The surface covered by the binder is a shallow, mostly greasy groove on a carrier domain-containing protein. One wall is a helix that presents A14, L15, R18, M19 and G22. L26 lies deeper along it, and L62, L66 and L94 close the other side. The rim is charged: R18 and R65 are positive, while D12, E64, D67 and E69 are negative. A good partner therefore has to fill the groove with greasy side chains and satisfy the charges around it.

Target sequence, carrier domain-containing protein: MTERDTALPAIDPALRERMVEGICALLPHVLKREVTGATADTTLMEALGMSSTSGLELILELEERLDLEISVEELGRDDFGTVGTLADYVAGNLLPEA

The binder is a nanobody, a single antibody domain that reaches its target through three loops, CDR1 to CDR3. Residues are numbered sequentially along each chain, not by an antibody scheme.

Starting binder sequence: QVQLVESGGGSVQAGGSLRLSCAASGSTISTYRMAWFRQAPGKGREGVAVIFVKARYADAVKGRFTISQDNAKNTLYLQMNSLKPEDTAMYYCAAVDPFKVPGGSLRPGDFDYWGQGTQVTVSS

This is the structural model for those sequences.
């Protein structure tokens, strides 16, 4: 198996970038304050102060916008590391179960 | 920033089939919510099908129409089977950022990029 094998859950870089942009656009709504300068490297809990409650709200907003179900039972703390790691998790939920 | 061009329209007898294509350029369609709309003369545009990973359909076309994508060709399709005279319309391809509006929306006001349309005419 390689990084370019289409049978693996390879995240399309353009899709990942779109997910990062989408998450960043939702942060002010979810956190109920202005958020500027957020990037894929921005830490959700440390830099942005995201709580378990606001994290769940973000997931619910993503589910509504993307018309999909995101398993919160499989969602770990590593998936809430940065905007980028959350984007990777969400994009993985868009791929068919292999 | 994405340009959309529809093709595949034409005239067909009721019960027939057509496959519409929407060639996209300027951006990768896999990152957009893509949709087909249609407009009969004197009526508003109505949503037919929408896809971002999962497909949703208007009730009037469920079981008869199938929306799909070929990401390698950057092309959206609408397979239309069991066509009826009431399916006669100008068919439009549309795109929107999937985060901009709630998923599954078939409202034309929720879409930002549009093709010029392709005519489908279904006769008795």
């Amino acid at each position: 198996m390689t990084e370019r094998d289409t049978a693996l859950p390879a995240i399309d870089p353009a899709l990942r970038e779109r997910m990062v942009e989408g998450i960043c656009a939702l942060l002010p709504h979810v956190l109920k304050r202005e958020v500027t300068g957020a990037t894929a490297d921005t830490t959700l809990m440390e830099a942005l102060g995201m709580s378990s409650t606001s994290g769940l709200e973000l997931i619910l907003e993503l589910e509504e916008r993307l018309d999909l179900e995101i398993s919160v039972e499989e969602l770990g703390r590593d998936d809430f590391g940065t905007v980028g790691t959350l984007a990777d998790y969400v994009a993985g939920n868009l791929l068919p179960e292999a | 920033q994405v340009q959309l061009v529809e093709s595949g329209g034409g005239s067909v007898q009721a019960g027939g089939s057509l496959r519409l294509s929407c060639a996209a350029s300027g951006s990768t369609i896999s990152t957009y919510r893509m949709a087909w709309f249609r407009q009969a003369p004197g009526k508003g545009r109505e949503g037919v099908a929408v896809i971002f990973v999962k497909a949703r359909y208007a009730d009037a076309v469920k079981g008869r129409f199938t929306i799909s994508q070929d990401n390698a060709k950057n092309t959206l399709y609408l397979q239309m089977n069991s066509l009826k005279p009431e399916d006669t319309a100008m068919y439009y391809c549309a795109a929107v950022d999937p985060f901009k509006v709630p998923g599954g929306s078939l409202r034309p006001g929720d879409f930002d990029y549009w093709g010029q349309g392709t005519q489908v005419t279904v006769s008795s």

In the starting model, binder F99 (CDR3) filled the groove, touching R18, M19, G22, L62 and L66, and its backbone hydrogen-bonded to R65. Binder F52 (CDR2) lay against L15, M19, L66 and L94, with V53 beside it on L94. On the rim, R56 formed a salt bridge with D67, the R33 side chain hydrogen-bonded to the backbone of R65, and the S30 side chain hydrogen-bonded to D12. T31 sat over A14, L15 and R18, and G103 paired backbone to backbone with E64 and R65.

All structures, contacts and changes in binding described here were computed; none was measured in an experiment.

## Design 1: K54R/R56H/V101T/G103A

This design changed two CDR2 and two CDR3 residues of the starting binder. Together the mutations were predicted to be helpful, and the design became the running best. The salt bridge to target D67 passed from position 56 to R54, leaving H56 only grazing that residue. A103 kept a backbone hydrogen bond to E64 and added contact with D67, while T101, like V101, made only slight contact with R65. Elsewhere, binder D97 gained a salt bridge with R18, and F99 reached L26. Alanine's small methyl group may have helped by adding contact at D67, but four changes came together and none can be credited alone.

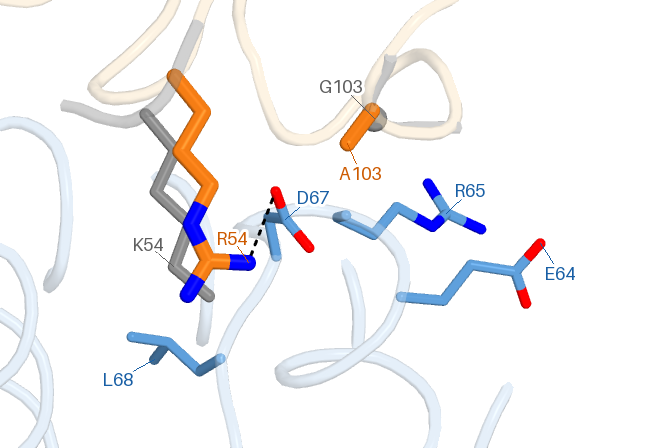
G103A and K54R on the binder, with the old side chains in gray, the new ones in orange, and target residues E64, R65, D67 and L68 in blue. Each close-up shows one of several predicted models, with close polar atoms joined by dashes; the discussion ignores those that don't recur across predictions.

## Design 2: H56F/D97V

This design changed one residue in CDR2 and one in CDR3. The predicted effect was negative, so the running best stayed as it was. F56 made fuller contact with target D67 than H56 had, yet V97 lost the salt bridge to R18, and F99 no longer touched L26. A likely reason is polarity: both mutations set a greasy side chain beside a charged target residue. More contact is not always better contact.

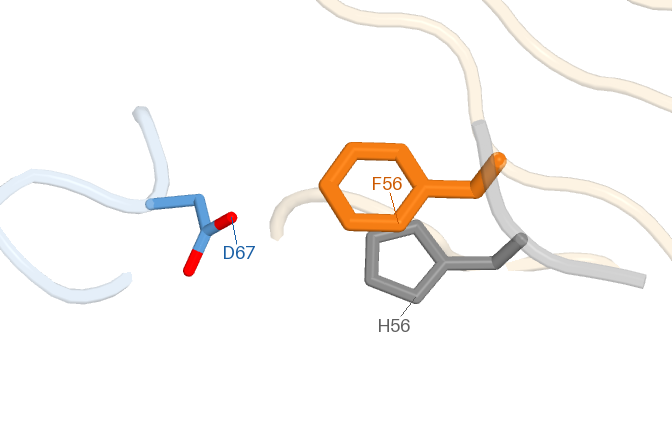
H56F on the binder, shown with target residue D67.

## Design 3: Y32L/D97N

Here both mutations faced target R18, one from CDR1 and one from CDR3. The pair was predicted to be harmless, with affinity about level, and the running best was kept. Y32 had lain against R18 and hydrogen-bonded to it, and D97 had held it in a salt bridge; L32 and N97 only brushed it. R54 also lost its packing against D67. Perhaps these contacts with R18 contribute little overall, although a gain from one mutation could have hidden a loss from the other.

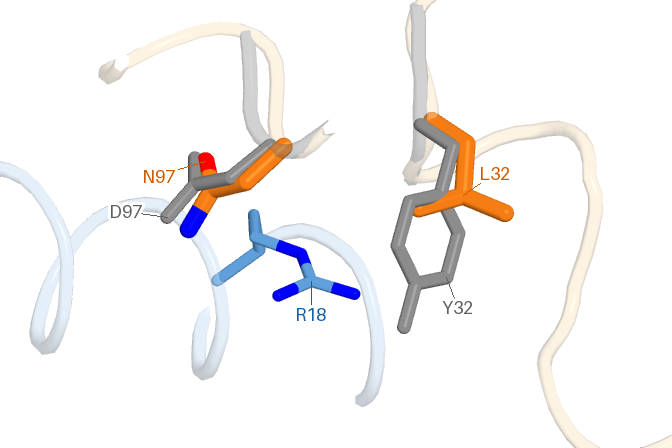
Y32L and D97N on the binder, shown with target residue R18.

## Design 4: R33F/F52T/D97E/P102A

This design altered all three loops at once. The modelled interaction became much weaker, and the running best was unchanged. Before, the R33 side chain hydrogen-bonded to the backbone of target R65, F52 covered L66 and L94, D97 paired with R18, and P102 lightly touched E64. Afterwards the model could not place the binder with confidence, so no new contacts can be described. Replacing F52 with the smaller, more polar threonine probably suited the greasy L66 and L94 poorly, but the four mutations cannot be separated.

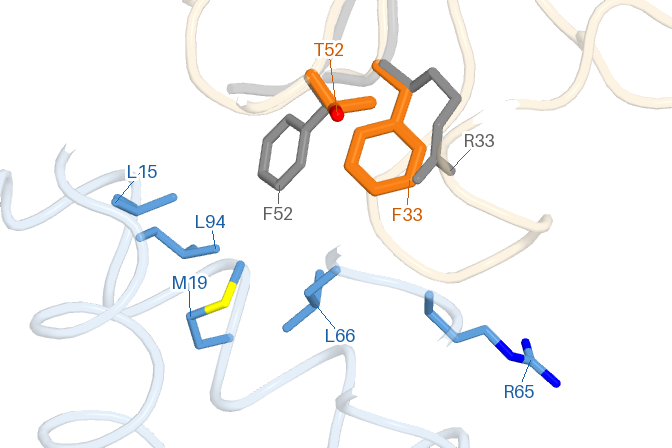
F52T and R33F laid onto the earlier design's pose, shown with target residues L15, M19, R65, L66 and L94.

## Design 5: D97Q/A103H

Both mutations lay in CDR3. Predicted affinity decreased sharply, and the running best carried on. D97 had formed the salt bridge with target R18, while A103 had combined a backbone hydrogen bond to E64 with contact against D67. The new model gave no trustworthy placement for either replacement. Histidine is far larger than alanine, and its bulk may not have fitted so close to the target, though D97Q also removed a charge.

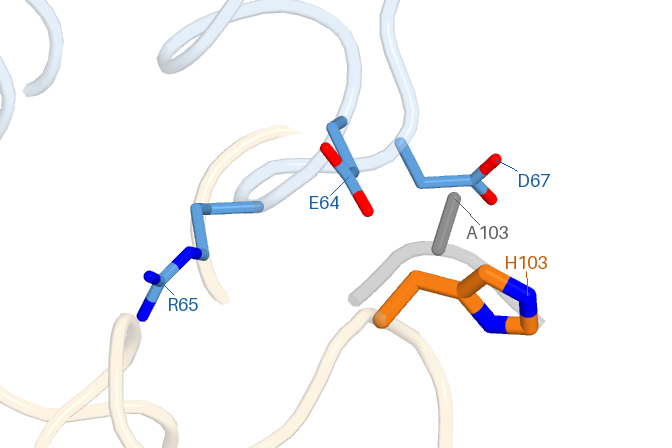
A103H on the binder, shown with target residues E64, R65 and D67.

## Design 6: K100D/P102G

Two neighbouring parts of CDR3 changed here. The predicted effect was negative, and the running best remained in place. Neither residue had done much at the interface: K100 grazed target R65 and P102 grazed E64. D100 then had no lasting contact, while G102 kept its light touch. These small differences do not explain the loss.

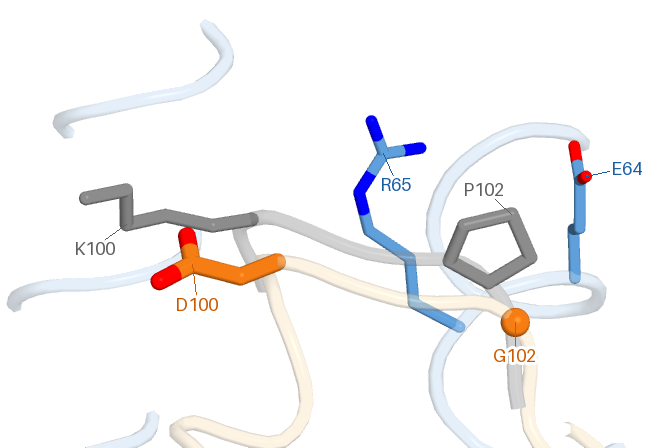
P102G and K100D on the binder, shown with target residues E64 and R65.

## Design 7: F99R/T101L

This design changed the residue in the groove and a near neighbour. The mutations were predicted to be very harmful, and the running best was retained. F99 had touched R18, M19, G22, L26, L62 and L66 on the target, with its backbone hydrogen-bonded to R65; T101 had only skimmed R65. With both replaced, no reliable pose emerged. Arginine puts a positive charge where an aromatic ring had met mostly greasy residues, next to the like-charged R18, and that is the probable problem.

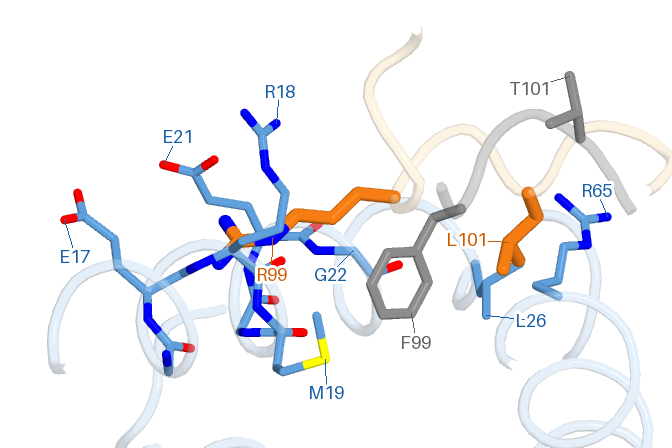
F99R and T101L laid onto the earlier design's pose, shown with target residues R16, E17, R18, M19, V20, E21, G22, L26 and R65.

## Design 8: R54G/T101I

One mutation was in CDR2 and the other in CDR3. The modelled interaction got weaker, and the running best did not change. R54 had lain along target D67 and formed a salt bridge with it, while T101 had made only marginal contact with R65. The new pose was too uncertain to read. Glycine has no side chain to answer the negative charge of D67, a plausible cause, although T101I may have contributed.

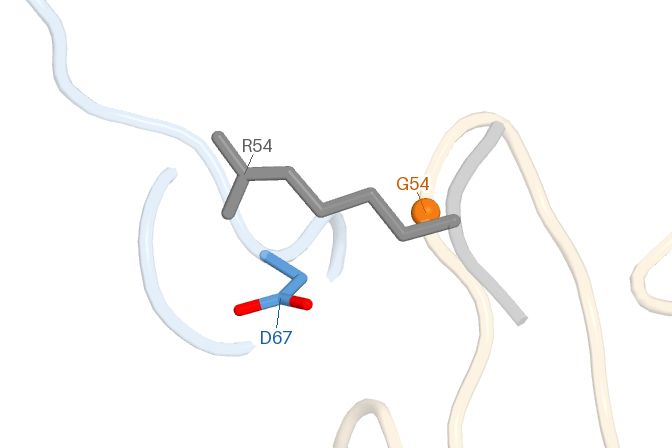
R54G on the binder, shown with target residue D67.

## Design 9: R33K/R54G

This design paired R54G with a change in CDR1. Predicted affinity decreased again, and the running best stood. K33 kept the positive charge of R33 but lost the side-chain hydrogen bond to the backbone of target R65, leaving only a light touch. G54 had no lasting contact with D67. The missing charge at position 54 is again a reasonable suspect, since both designs with R54G were predicted to be worse, each alongside another mutation.

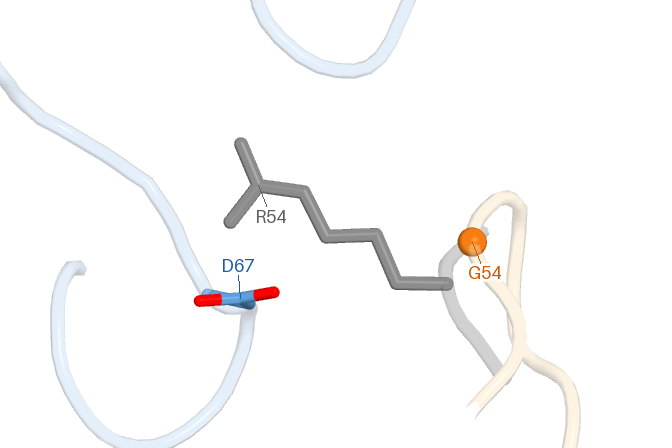
R54G on the binder, shown with target residue D67.

## Design 10: T31I/P102G

The mutations here fell in CDR1 and CDR3. They were predicted to be harmful, and the running best was kept. T31 had covered target A14, L15 and R18, with its backbone hydrogen-bonded to R18. I31 touched only R18 and lost that bond, and F99 also came away from R18. G102 grazed E64 much as P102 had. Trading a polar side chain for a greasy one beside a charged arginine may have been unfavorable.

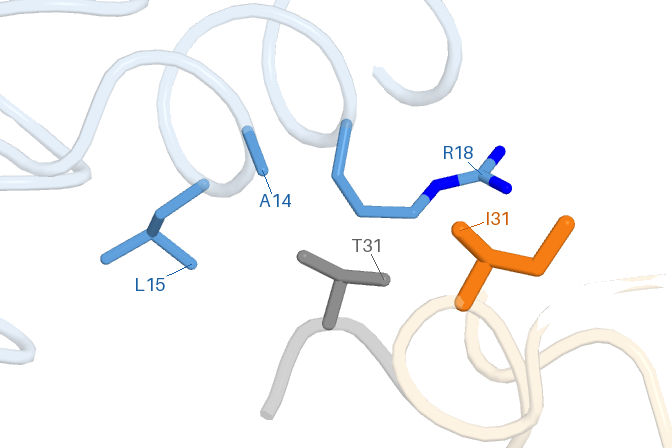
T31I on the binder, shown with target residues A14, L15 and R18.

## Design 11: T31V/R54D/D97G/P98L

Four positions across the three loops changed together. The predicted effect was strongly negative, and the running best was untouched. The old residues had supplied the T31 contacts with target A14, L15 and R18, the R54 salt bridge to D67, the D97 salt bridge to R18, and a light touch from P98 on R18, R65 and L66. None of the replacements could be placed confidently. R54D sets a negative charge against the negative D67, where repulsion is expected, but the other three changes may matter too.

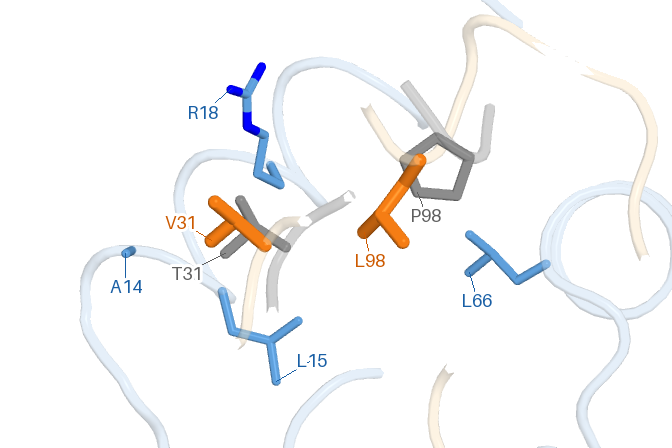
T31V and P98L on the binder, shown with target residues A14, L15, R18 and L66.

## Design 12: T31I/T101V/A103G/R107N

This design joined one CDR1 mutation to three in CDR3. The modelled interaction weakened, so the running best held. I31 kept contact with target L15 and R18 but lost A14 and the backbone hydrogen bond to R18. G103 kept its backbone bond to E64 but no longer touched D67. V101 skimmed R65 as T101 had, and position 107 had no lasting contact before or after. The missing methyl group at position 103 could account for part of the loss.

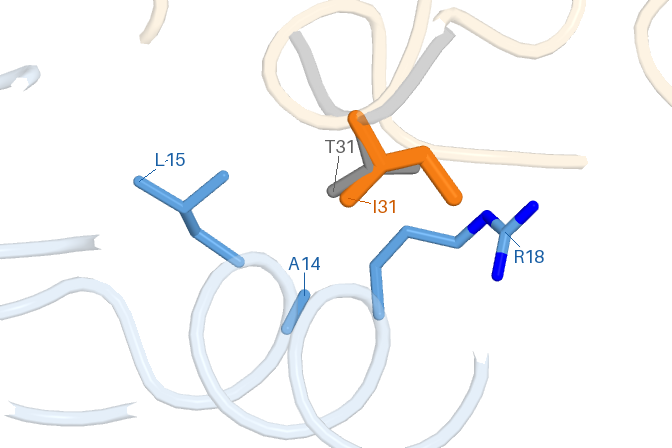
T31I on the binder, shown with target residues A14, L15 and R18.

## Design 13: R33E/T101V

One residue in CDR1 and one in CDR3 were replaced. Predicted affinity fell by a large margin, and the running best survived. The R33 side chain had hydrogen-bonded to the backbone of target R65, and T101 had touched the same residue lightly. No dependable pose was found for the new pair. R33E reverses the charge at a position that had made a specific polar contact, which probably hurt, though T101V was present as well.

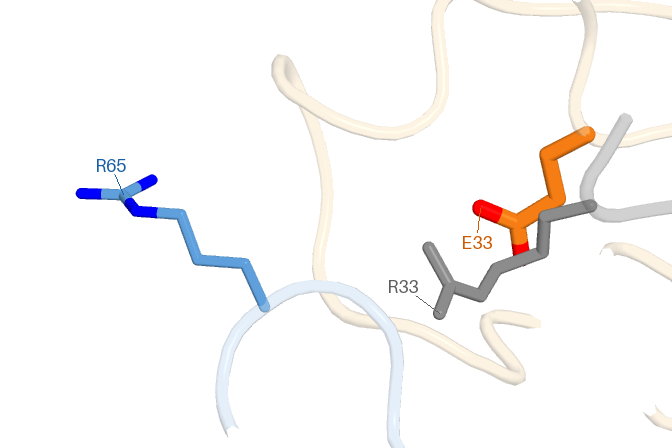
R33E on the binder, shown with target residue R65.

## Design 14: V53I/T101V

This design made a small change in CDR2 alongside T101V. The mutations were predicted to be harmful, and the running best stayed. I53 still rested on target L94, just as V53 had, and V101 still grazed R65. The visible difference was next door, where F52 lost its contact with L94. The extra size of isoleucine may have crowded its neighbour.

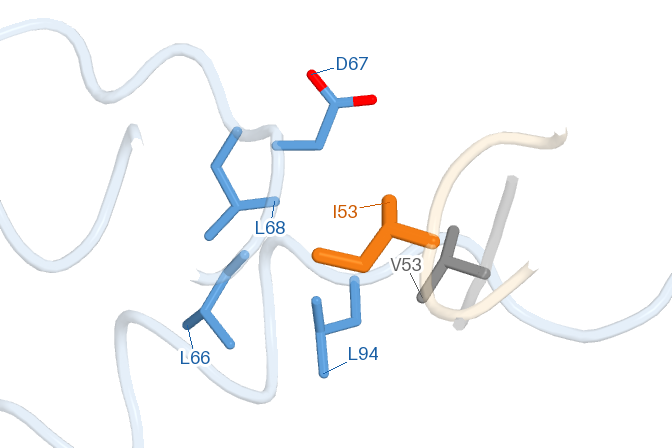
V53I on the binder, shown with target residues L66, D67, L68 and L94.

## Design 15: I29L/V53N

This design changed one residue in CDR1 and one in CDR2. Together they were predicted to be very helpful, and the design replaced the running best. Position 29 had no lasting target contact before or after. V53 had touched only L94 on the target; N53 kept that contact, added D67, and hydrogen-bonded through its side chain to the backbone of L66 and D67. P98 also settled on L66, although R54 lost its salt bridge with D67. The polar side chain of asparagine probably suits this exposed backbone better than valine, but I29L was not tested separately.

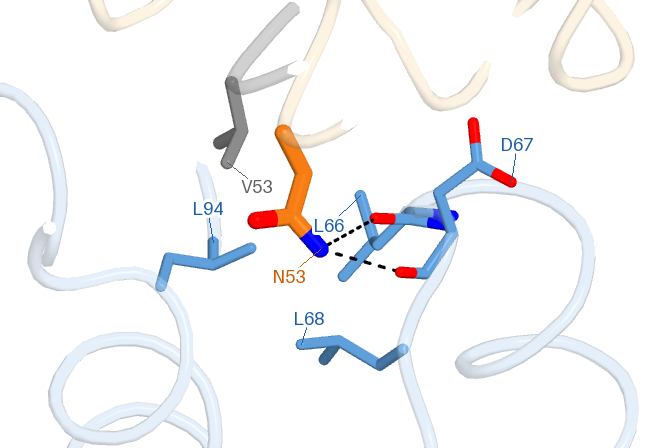
V53N on the binder, shown with target residues L66, D67, L68 and L94.

## Design 16: Y32H/R33D/D97Q/F99T

Starting from the new running best, this design changed two residues in CDR1 and two in CDR3. The predicted effect was strongly negative, and the running best was preserved. The residues replaced had provided contact with target R18 (Y32), a side-chain hydrogen bond to the backbone of R65 (R33), a salt bridge with R18 (D97), and the filling of the groove (F99). No convincing pose remained. Threonine is too small to replace the phenylalanine ring, a likely contributor among four.

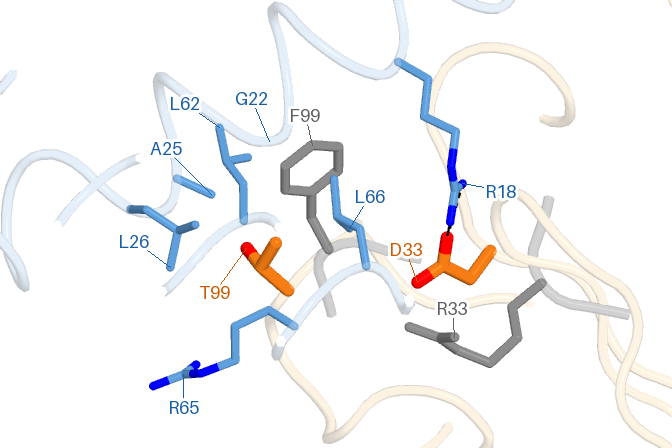
F99T and R33D on the binder, shown with target residues R18, G22, A25, L26, L62, R65 and L66.

## Design 17: R33K/N53I/D97G/A103G

Again all three loops were altered. The modelled interaction became far weaker, and the running best remained. N53 had hydrogen-bonded to the backbone of target L66 and D67, R33 to that of R65, D97 had paired with R18, and A103 had touched D67. The model offered no firm position for any replacement. Isoleucine lacks the polar group that asparagine used, a probable part of the loss, but not one that can be isolated.

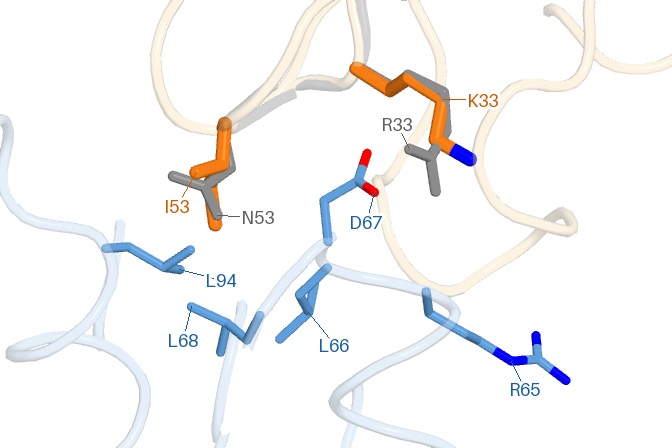
N53I and R33K laid onto the earlier design's pose, shown with target residues R65, L66, D67, L68 and L94.

## Design 18: N53T/A103G

Only two positions changed, one in CDR2 and one in CDR3. Predicted affinity dropped steeply, and the running best was not replaced. T53 kept the side-chain hydrogen bonds to the backbone of target L66 and D67, along with contact on L94, but no longer lay against D67. G103 kept its backbone bond to E64 and also lost D67, and the D97 salt bridge with R18 disappeared. Lost contact around D67 may have contributed, yet so large a drop is not fully explained by these contacts.

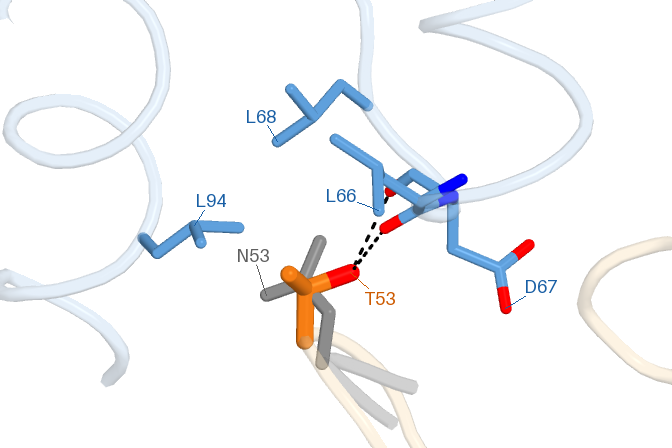
N53T on the binder, shown with target residues L66, D67, L68 and L94.

## Design 19: F52M/F99P

This design replaced both groove-facing phenylalanines. The mutations were predicted to be very harmful, and the running best stood unchanged. F52 had covered target L66 and L94, while F99 had reached from R18 to L66 and hydrogen-bonded to R65 through its backbone. Neither new residue had a credible placement. Methionine is still greasy, so the loss of the aromatic ring at position 99 may weigh more, though the pair was not separated.

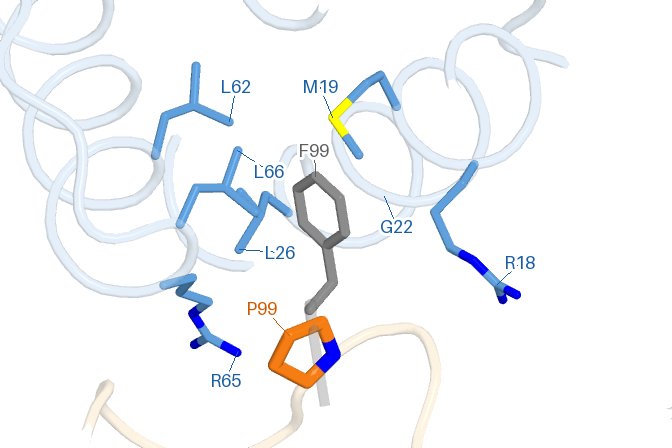
F99P laid onto the earlier design's pose, shown with target residues R18, M19, G22, L26, L62, R65 and L66.

## The overall best and what this target wants

The overall best was Design 15, which carries I29L, V53N, K54R, R56H, V101T and G103A relative to the start. Its binding is predicted to be far stronger than the starting design's, and its modelled interface is moderately confident.

Final binder sequence: QVQLVESGGGSVQAGGSLRLSCAASGSTLSTYRMAWFRQAPGKGREGVAVIFNRAHYADAVKGRFTISQDNAKNTLYLQMNSLKPEDTAMYYCAAVDPFKTPAGSLRPGDFDYWGQGTQVTVSS

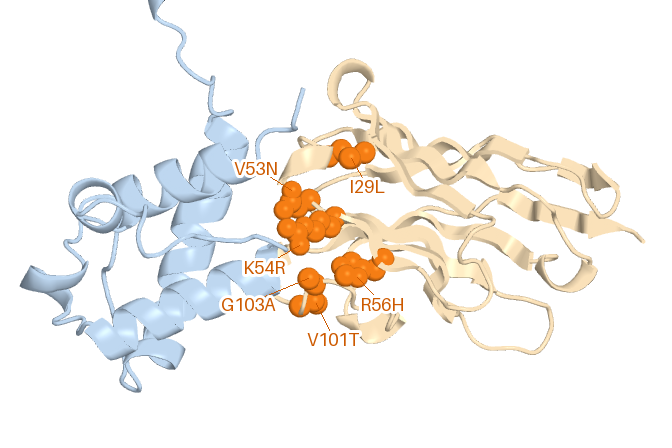
The whole final complex, with the target in pale blue, the binder in pale orange, and the side chains that differ from the start as orange spheres.

The predictions favor an aromatic, greasy side chain at binder position 99, filling the groove between R18, M19, G22, L26, L62 and L66. Arginine, threonine and proline there all came with large losses, though always beside other mutations. Phenylalanine at 52 also looks worth keeping over L66 and L94, on thinner evidence.

Around the rim, the predictions favor polar side chains that match the target. Asparagine at 53 came with the largest gain and reaches the backbone of L66 and D67; isoleucine and threonine did worse there. Arginine at 54 suits the acidic patch, where the final model pairs it with E69, while glycine and aspartate were poor company. Arginine at 33 is favored for its bond to the backbone of R65, and even lysine appeared only in weaker designs. Threonine at 31 is preferred to valine or isoleucine, and a small alanine at 103 to glycine or histidine. Most of these comparisons involved several mutations, so they are leanings, not proofs.

Position 97 is less clear. Aspartate pairs with R18, yet asparagine was harmless when combined with Y32L. Proline at 102 touches little, but every design that replaced it was predicted to be worse. What to avoid, then, is charge in the greasy groove, greasy side chains against the charged rim, negative charge facing D67, and bulk where CDR3 runs close to E64 and D67.